Antibody variants against bacterial PhnA

The starting design was an antibody Fv set against the loops and strands of the bacterial alkylphosphonate utilization protein PhnA. All structures and binding outcomes here came from prediction, not measurement.

Target: MLRAFFYNGAHFPSQQDPIMSNTDDNDTRTVRDSNGNPLANGDSVQLIKDLKVKGTSVTLKRGTIAKNIRLTDDDEEIECNVEKVKGLVLKTAFLKKV

Starting design, numbered sequentially along each chain: VH: EVQLVQSGAEVKKPGSSVKVSCKASGYRFNSYTISWVRQAPGQGLEWMGVIVRNLGKTNYAQKFQGRVTITADESTSTAYMELSSLRSEDTAVYYCARSPLTESKEGGYWGQGTLVTVSS VL: NFMLTQPHSVSESPGKTVTISCTRSSGNIGDDDVQWYQQRPGSAPTTVIYENSNRSSGVPDRFSGSIDSSSNSASLTISGLKTEDEADYYCQSADDSVGVYVFGGGTKLTVL

Predicted structure:
């Protein structure tokens, strides 16, 4: 069943969905790559810039593919294993879906 | 909220060892490095070493090589620093600090510090 | 390894601007990110600037960080100085080729 879009009181539709008893705080926001494309668990992403692994001599080069990503609670980050680096968290601003 | 909570103050005798803990919460523990930094009374910050669990690497300042061991337990989100063969000049506040592993959206965070006093 | 050199102390009047320098002795300042930490007496350090110029959450925009390749240095600039800005300030970078961190000697800021 679809909920009707309305506001309490005046109920003039503008753009909001009337599930307006308040927003669900479960943080259902979509994780998106640097181009705005949605990301999901298991997707592959490509680095759009070189990223140094701080405290080491390792640099992940632009164009490197990270497969089988995992979404986190943060919609601006994902977790992946890439090359020999395990459990790496990357900003989605540095990634594009491939 | 990111937090690094360190173990309590310790009083040690010369020649003994101390192991300070740093429990992390509010972030994915393996996504950041953990450094240990000390500060003797009235002095500046002195880096001791770093653990990069993502690569299985630990690096130490040369001054502490052979006396310091930095470890981490992922299951408890806790890092440890053990300093052996203590001397009176090892009296300091010992801090853990996390830093991003790569370019990130936040800077590093610091623990509250642990005073270690070495005296006979 | 390189060294990071800071002035031992700086002072300036409330409402004015101060700049704290952090000069790298060898290699290029731009090769490795610079962090800035604030430490008030009796407290742990807190990060005010990370990755050269990014402010940590909750840090007022009157704090800014920059690097300058011509002088091989980083700078922390605090405008609109307040008495609450009195603290020790440390710059920090890393020699990523060998995996070591380098701290400046610290600068005591006095707001007169």
């Amino acid at each position: 069943m679809l909920r009707a879009f309305f506001y309490n009181g005046a109920h003039f539709p503008s753009q909001q969905d009337p599930i307006m008893s308040n927003t669900d705080d479960n943080d259902t926001r979509t994780v998106r790559d640097s181009n705005g494309n949605p990301l999901a668990n298991g997707d592959s992403v490509q680095l759009i810039k070189d990223l140094k692994v701080k405290g080491t001599s390792v640099t992940l080069k632009r164009g490197t593919i990270a497969k089988n990503i995992r979404l986190t609670d943060d919609d601006e980050e994902i977790e992946c294993n890439v090359e020999k680096v395990k459990g790496l968290v990357l900003k989605t601003a540095f990634l594009k879906k491939v | 909220e990111v937090q690094l909570v360190q173990s309590g103050a310790e009083v040690k005798k010369p020649g003994s060892s101390v192991k300070v803990s740093c429990k992390a919460s509010g972030y994915r523990f393996n996504s950041y490095t953990i450094s240990w930094v000390r500060q003797a009374p009235g002095q500046g910050l002195e880096w001791m070493g770093v653990i990069v669990r993502n690569l299985g690497k630990t690096n130490y300042a040369q001054k502490f090589q052979g006396r310091v061991t930095i470890t981490a337990d992922e299951s408890t989100s806790t890092a440890y620093m053990e300093l052996s063969s203590l001397r009176s000049e090892d009296t300091a506040v010992y801090y853990c600090a996390r830093s991003p592993l790569t370019e990130s959206k936040e800077g590093g965070y610091w623990g509250q510090g642990t005073l270690v006093t070495v005296s006979s | 390894n390189f060294m990071l050199t800071q002035p031992h102390s700086v002072s300036e009047s409330p409402g004015k601007t101060v700049t704290i320098s952090c000069t790298r002795s060898s290699g290029n300042i731009g090769d490795d990110d610079v962090q800035w930490y604030q430490q008030r007496p009796g407290s742990a350090p807190t990060t005010v600037i990370y990755e050269n110029s990014n402010r940590s959450s909750g840090v007022p925009d009157r704090f800014s960080g920059s690097i300058d390749s011509s002088s091989n240095s980083a700078s922390l600039t605090i405008s609109g100085l307040k008495t609450e800005d009195e603290a020790d300030y440390y710059c920090q970078s890393a020699d990523d080729s060998v995996g070591v961190y380098v701290f400046g000697g610290g600068t005591k800021l006095t707001v007169l």

At the center, heavy-chain L101 and T102 lay against target V53, with L101 also reaching target L88. Acidic light-chain residues paired with target K52 and K54, while heavy-chain N54 and L55 met the target loop around V85 and K86. Heavy-chain R28, E103 and K105 added salt bridges. This design was the first lead.

1. The first variant combined heavy-chain E103D and S104E with light-chain D96P. E103 had paired with target K49 and touched F94, S104 had grazed target K91, and D96 had bonded to target K52, G55 and S57. The set was computed to be unfavorable. Heavy-chain E104 took over target K49 and F94, but the proline lost the aspartate's bonds, and heavy-chain K105 and light-chain D33 lost their salt bridges. These losses probably outweighed the exchange.

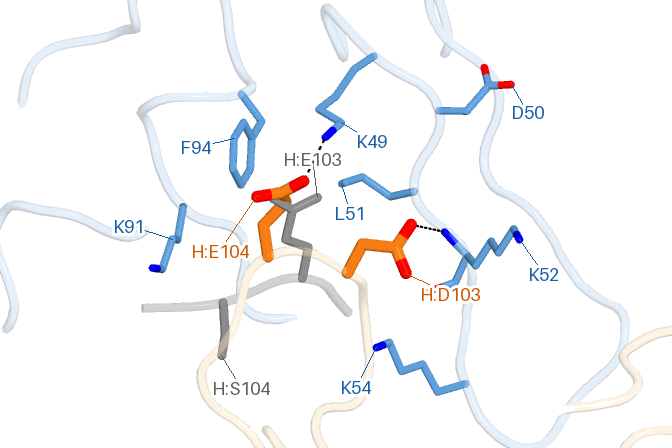
Heavy-chain E103D and S104E near target K49, K91 and F94, with old side chains gray, new ones orange and target residues blue. Only one of the repeated predictions is pictured each time, with dashes for its possible hydrogen bonds; some don't hold up in repeat predictions, and the text doesn't count them.

2. Heavy-chain N30E and T102G came with light-chain D32S. N30 had skimmed target G87, T102 had rested on target V53, and D32 had paired with target K52. These changes were predicted to destabilize the complex strongly. No reliable pose emerged, so the cost of removing central packing and a charge pair remained only a plausible explanation.

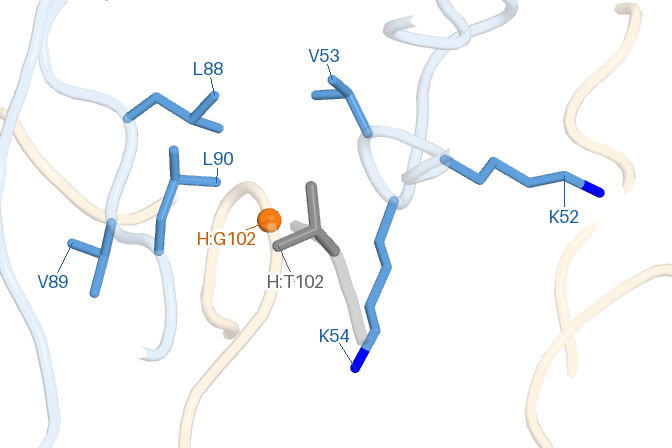
Heavy-chain T102G with target V53 and L88.

3. Heavy-chain T33E altered a residue at the fringe of target K54, and light-chain D96T replaced the partner of target K52, G55 and S57. The pair was computed to be unfavorable. Heavy-chain E33 lay against target K54 without a salt bridge, while light-chain T96 kept only faint contacts. The new packing apparently did not repay the lost polar bonds.

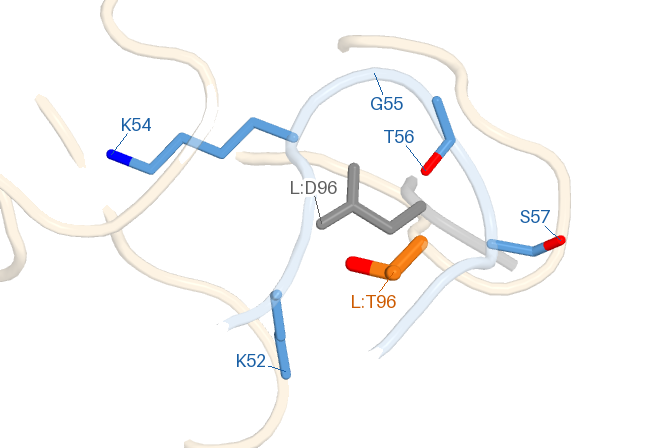
Light-chain D96T beside target K52, T56 and S57.

4. Heavy-chain R28T alone removed an arginine that touched target T72 and paired with target E79. Predicted stability was essentially unchanged, and the current lead stayed. The pose shifted and the threonine only brushed E79, suggesting that this salt bridge contributed little.

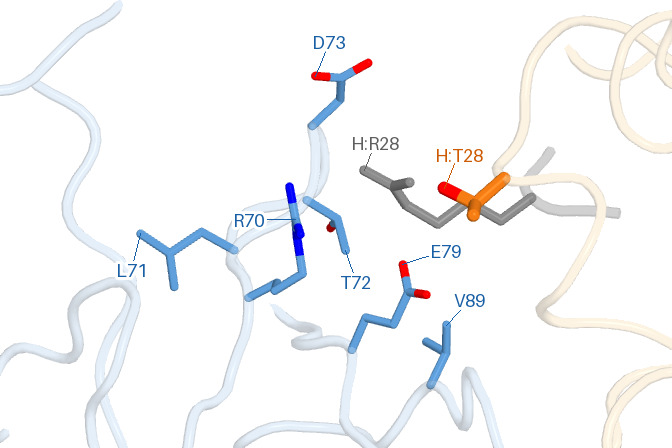
Heavy-chain R28T near target T72 and E79.

5. Heavy-chain T102V replaced the threonine resting on target V53. It was predicted to stabilize the complex and became the current lead. In a shifted pose, valine reached both V53 and L88 of the target. Exchanging a hydroxyl for a methyl at similar size probably suited this nonpolar patch, even though heavy-chain R28 left its partners and heavy-chain N54 lost a backbone hydrogen bond to target K86.

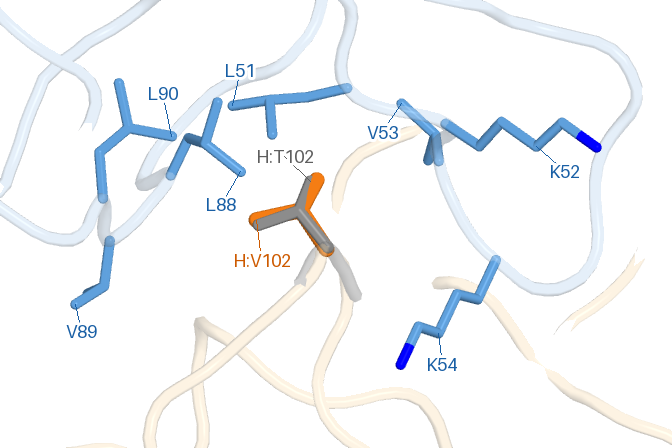
Heavy-chain T102V near target V53 and L88, with the old binder laid onto the new pose.

6. Next came heavy-chain R28S and E103D with light-chain E51N. R28 had by now paired with target D74 and E77, E103 with target K49, and E51 with target K54. The combination was computed to be unfavorable. As the pose moved, the serine lost contact, the shorter acid switched to target K91, and the asparagine held target K54 by a hydrogen bond only. Poorer charge pairing was a likely cause.

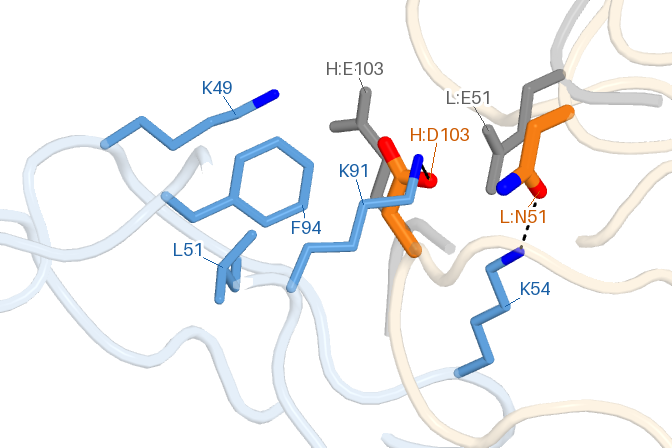
Heavy-chain E103D and light-chain E51N among target K49, K54, K91 and F94.

7. Heavy-chain N30I was paired with light-chain A94Y. N30 had only grazed target G87, and A94 had made no lasting contact. This variant was computed to be favorable, and both changes were carried forward. The pose adjusted, with the tyrosine lying against target K54 and G55, the isoleucine still peripheral, and heavy-chain R28 regaining target E79. The ring plausibly filled unused space, although neither change was tested alone.

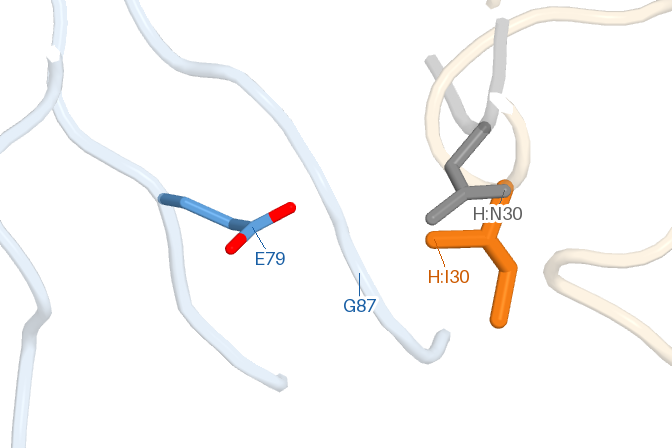
Heavy-chain N30I near target E79 and G87.

8. Heavy-chain Y32W and V102L accompanied light-chain G99Y. Y32 had skimmed target E77 and V89, V102 had sat on target V53 and L88, and G99 had brushed target G55. Together they were predicted to destabilize the complex markedly. The tryptophan made no steady contact, the leucine touched target L51 and V53, and the tyrosine met target T56 and S57. Added bulk may have forced the accompanying shift, which took heavy-chain positions 101 and 102 off target L88.

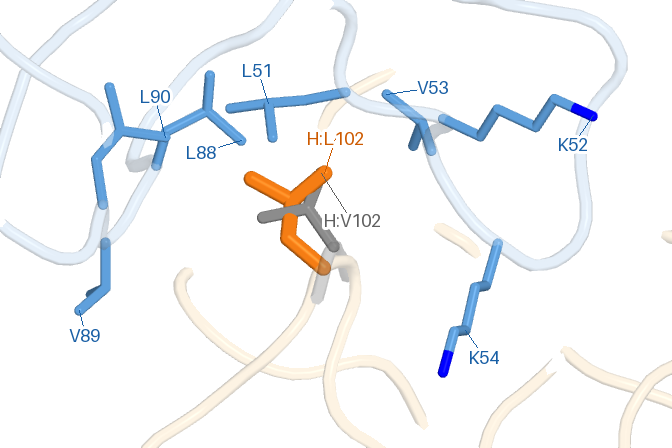
Heavy-chain V102L beside target L51, V53 and L88.

9. Heavy-chain E106H changed a glutamate with no persistent target contact. The change was computed to be neutral and was not kept. The histidine only grazed target D74, consistent with a position at the edge of the interface.

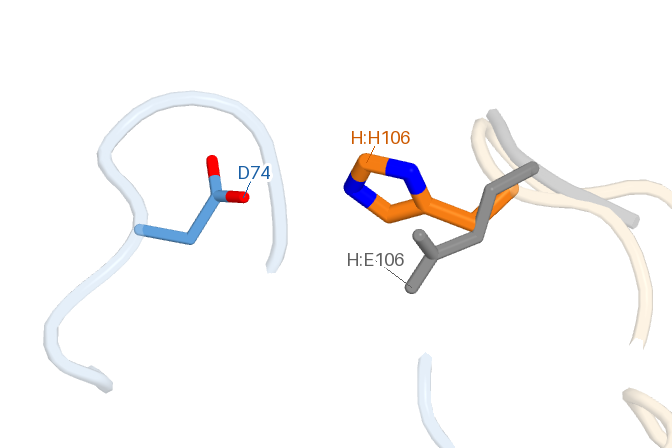
Heavy-chain E106H near target D74.

10. Heavy-chain N54S, E106H and G108P were made together. N54 had hydrogen-bonded to the backbone of target K86, while the other two had no steady partners. The trio was predicted to stabilize the complex and became the current lead. Serine kept the K86 bonds, histidine brushed target D74 and E77, and proline stayed clear of the target. The contacts did not explain the gain, though proline might have stiffened its loop.

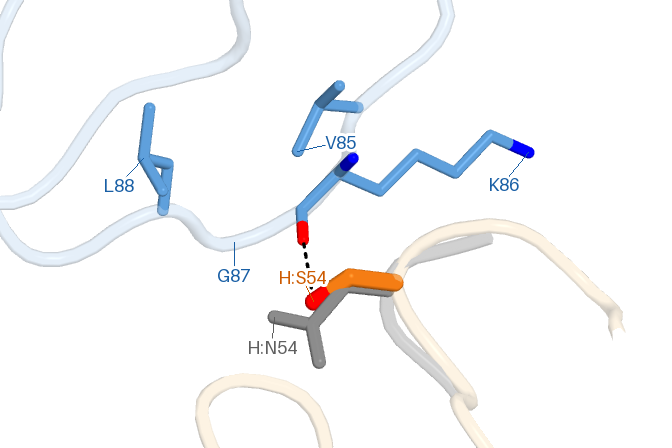
Heavy-chain N54S beside target V85, K86 and G87.

11. This variant carried heavy-chain R28K and L101F and light-chain Y94E. R28 had paired with target E79, L101 had touched target V53, L88 and the K54 backbone, and Y94 had covered target K54 and G55. It was computed to be strongly unfavorable. The new residues kept those partners and phenylalanine added target V85, but heavy-chain S54 lost its hydrogen bonds to target K86. Crowding by the new ring or loss of the tyrosine's broad face could have been responsible.

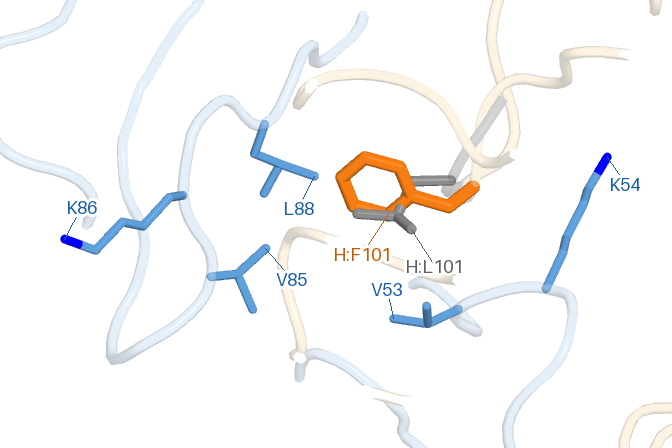
Heavy-chain L101F among target V53, V85 and L88.

12. Heavy-chain S31K joined light-chain D31F and Y94W. The serine had bonded to the backbone of target G87, the aspartate's backbone to target K52, and the tyrosine had lain on target K54 and G55. The changes were predicted to destabilize the complex. Lysine gained a salt bridge to target E79 and phenylalanine kept the backbone bond, but tryptophan traded target G55 for K52. Light-chain D96 also drew away from target G55 and T56, suggesting a poorer fit there.

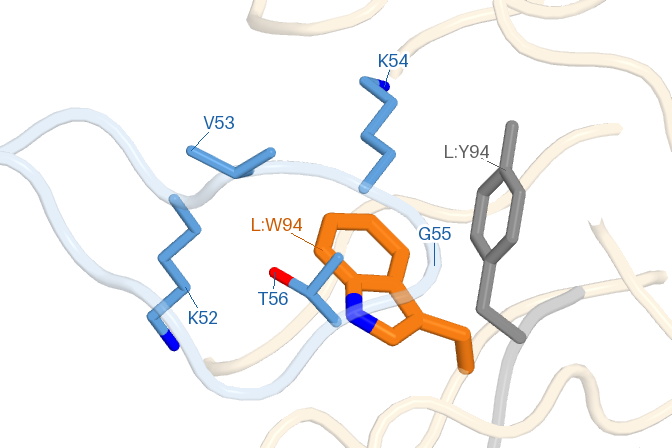
Light-chain Y94W beside target K52, K54 and G55.

13. Heavy-chain I30L and E103T replaced an isoleucine grazing target K86 and G87 and the glutamate engaging target K49 and F94. The result was computed to be highly unfavorable. Leucine settled against K86 and G87, while threonine kept F94 and hydrogen-bonded to target K91. Loss of the K49 salt bridge may have contributed, along with reduced light-chain contact at target K54 and G55.

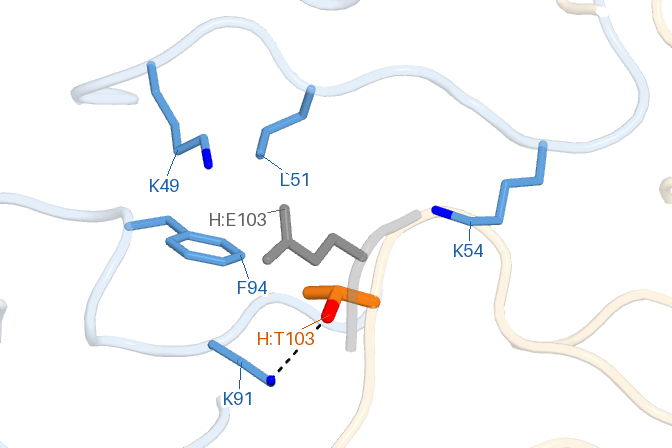
Heavy-chain E103T near target K49, K91 and F94.

14. Heavy-chain R28N, L101Y and V102D altered the partner of target E79 and the pair covering target L51, V53 and L88. They were predicted to destabilize the complex severely. The pose was too uncertain to assign contacts, but placing a charged aspartate against a nonpolar patch would be expected to be costly.

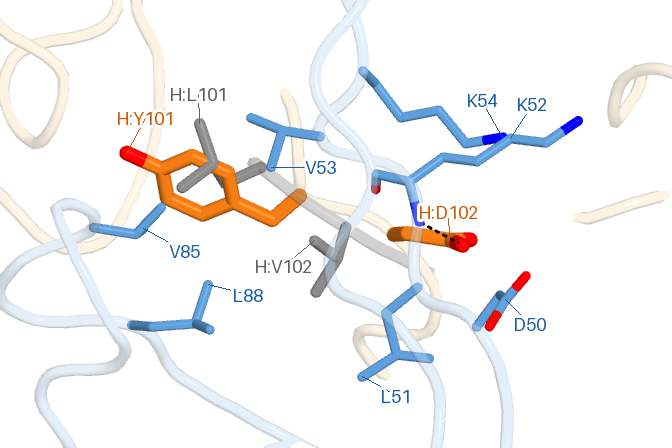
Heavy-chain V102D and L101Y with target L51, V53 and L88.

15. Heavy-chain L101M, E103K and S104D followed. L101 had rested on target V53 and L88, E103 had paired with target K49, and S104 had skimmed target K91. This set was computed to be unfavorable. Methionine exchanged target V53 for V85, lysine kept only target F94, and the aspartate's backbone bonded to K91. Charge reversal near K49 and the lost V53 contact were both plausible costs.

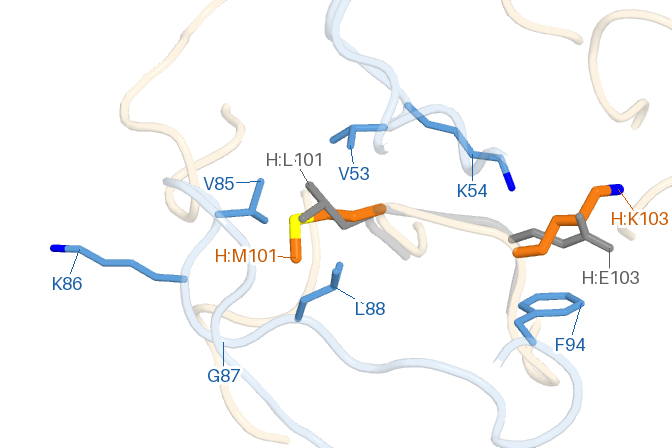
Heavy-chain L101M and E103K near target V53, V85, L88 and F94.

16. Heavy-chain K105R was combined with light-chain D96S. K105 had formed salt bridges with target D74 and E76, and D96 with target K52. The variant was computed to be about neutral, leaving the current lead in place. Arginine kept the bridges and packed more widely, while serine hydrogen-bonded to K52. The salt bridges lost by light-chain D96 and E51 therefore seemed dispensable or compensated.

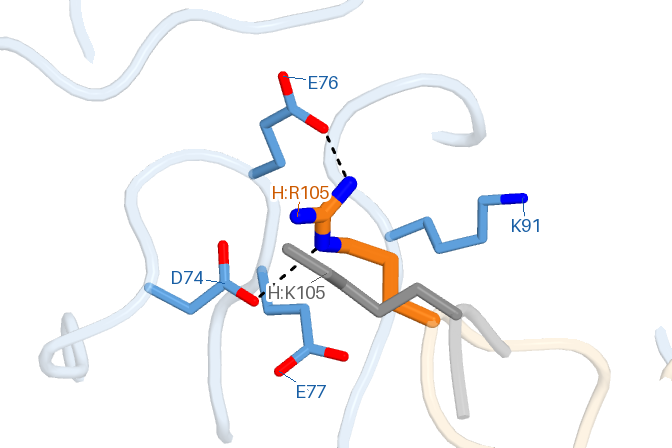
Heavy-chain K105R among target D74, E76, E77 and K91.

17. Heavy-chain K105H alone replaced the lysine paired with target D74 and E76. It was predicted to leave stability much as it was and was not adopted. Histidine lay against target E76, E77 and K91 without salt bridges, and heavy-chain H106 gained a hydrogen bond to E77. These contacts may have offset the lost charge pairs.

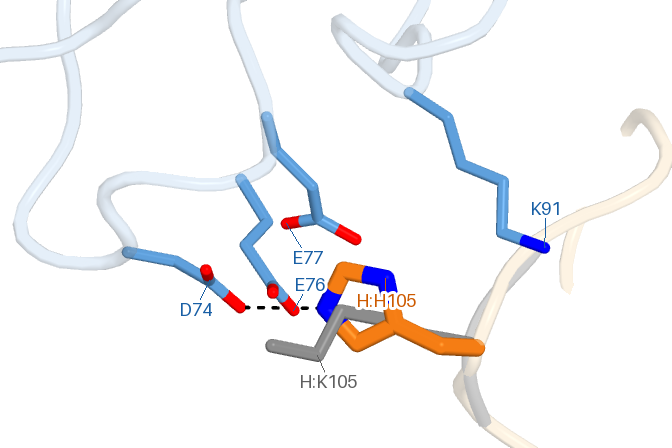
Heavy-chain K105H beside target D74, E76, E77 and K91.

18. Heavy-chain L101Y came with light-chain D96Q. L101 had covered target V53 and L88, and D96 had engaged target K52, G55 and T56. The pair was predicted to destabilize the complex. Tyrosine kept L88 but lost V53, while glutamine gave up the K52 salt bridge and reached target S57, V58 and T59. Heavy-chain S54 also lost a backbone bond to target K86, so the larger side chains probably disturbed the fit.

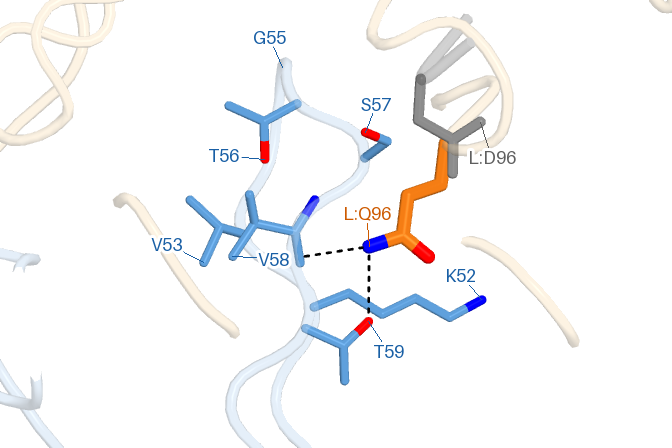
Light-chain D96Q near target K52, S57, V58 and T59.

The best design was variant 10, carrying heavy-chain N30I, N54S, T102V, E106H and G108P and light-chain A94Y. It was computed to be far more favorable than the start, and its interface was modelled with confidence.

Final design: VH: EVQLVQSGAEVKKPGSSVKVSCKASGYRFISYTISWVRQAPGQGLEWMGVIVRSLGKTNYAQKFQGRVTITADESTSTAYMELSSLRSEDTAVYYCARSPLVESKHGPYWGQGTLVTVSS VL: NFMLTQPHSVSESPGKTVTISCTRSSGNIGDDDVQWYQQRPGSAPTTVIYENSNRSSGVPDRFSGSIDSSSNSASLTISGLKTEDEADYYCQSYDDSVGVYVFGGGTKLTVL

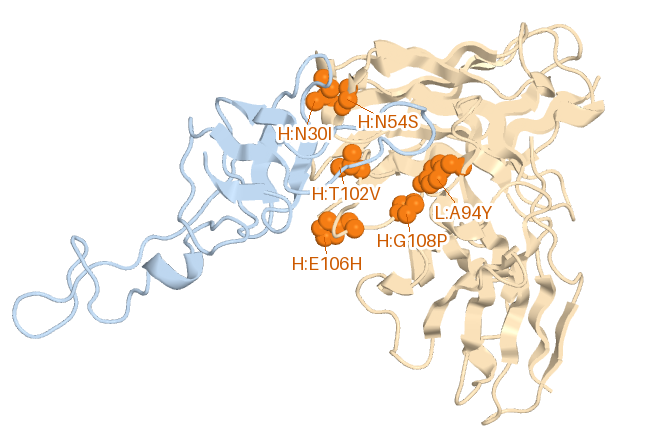
The whole final complex, with the target pale blue, the binder pale orange and side chains that differ from the start as orange spheres.

The predictions favored a compact nonpolar center over target L51, V53 and L88, supplied by heavy-chain L101 and V102. The valine was the only gain traced to a single change. Variants with glycine, leucine or aspartate there, or with aromatics or methionine at heavy-chain 101, all fared worse, though each included other changes.

Around that center, the predictions favored glutamate at heavy-chain 103 to reach target K49, tyrosine at light-chain 94 over target K54 and G55, and a small polar residue at heavy-chain 54 bonding to the target K86 backbone. Acidic light-chain residues suited target K52 and K54, although serine at light-chain 96 was tolerated alongside heavy-chain K105R. Heavy-chain 28, 105 and 106 were more forgiving. On this computed evidence, the things to avoid were added bulk or charge at the center, loss of the long acid facing target K49, and new contacts gained at the expense of backbone hydrogen bonds.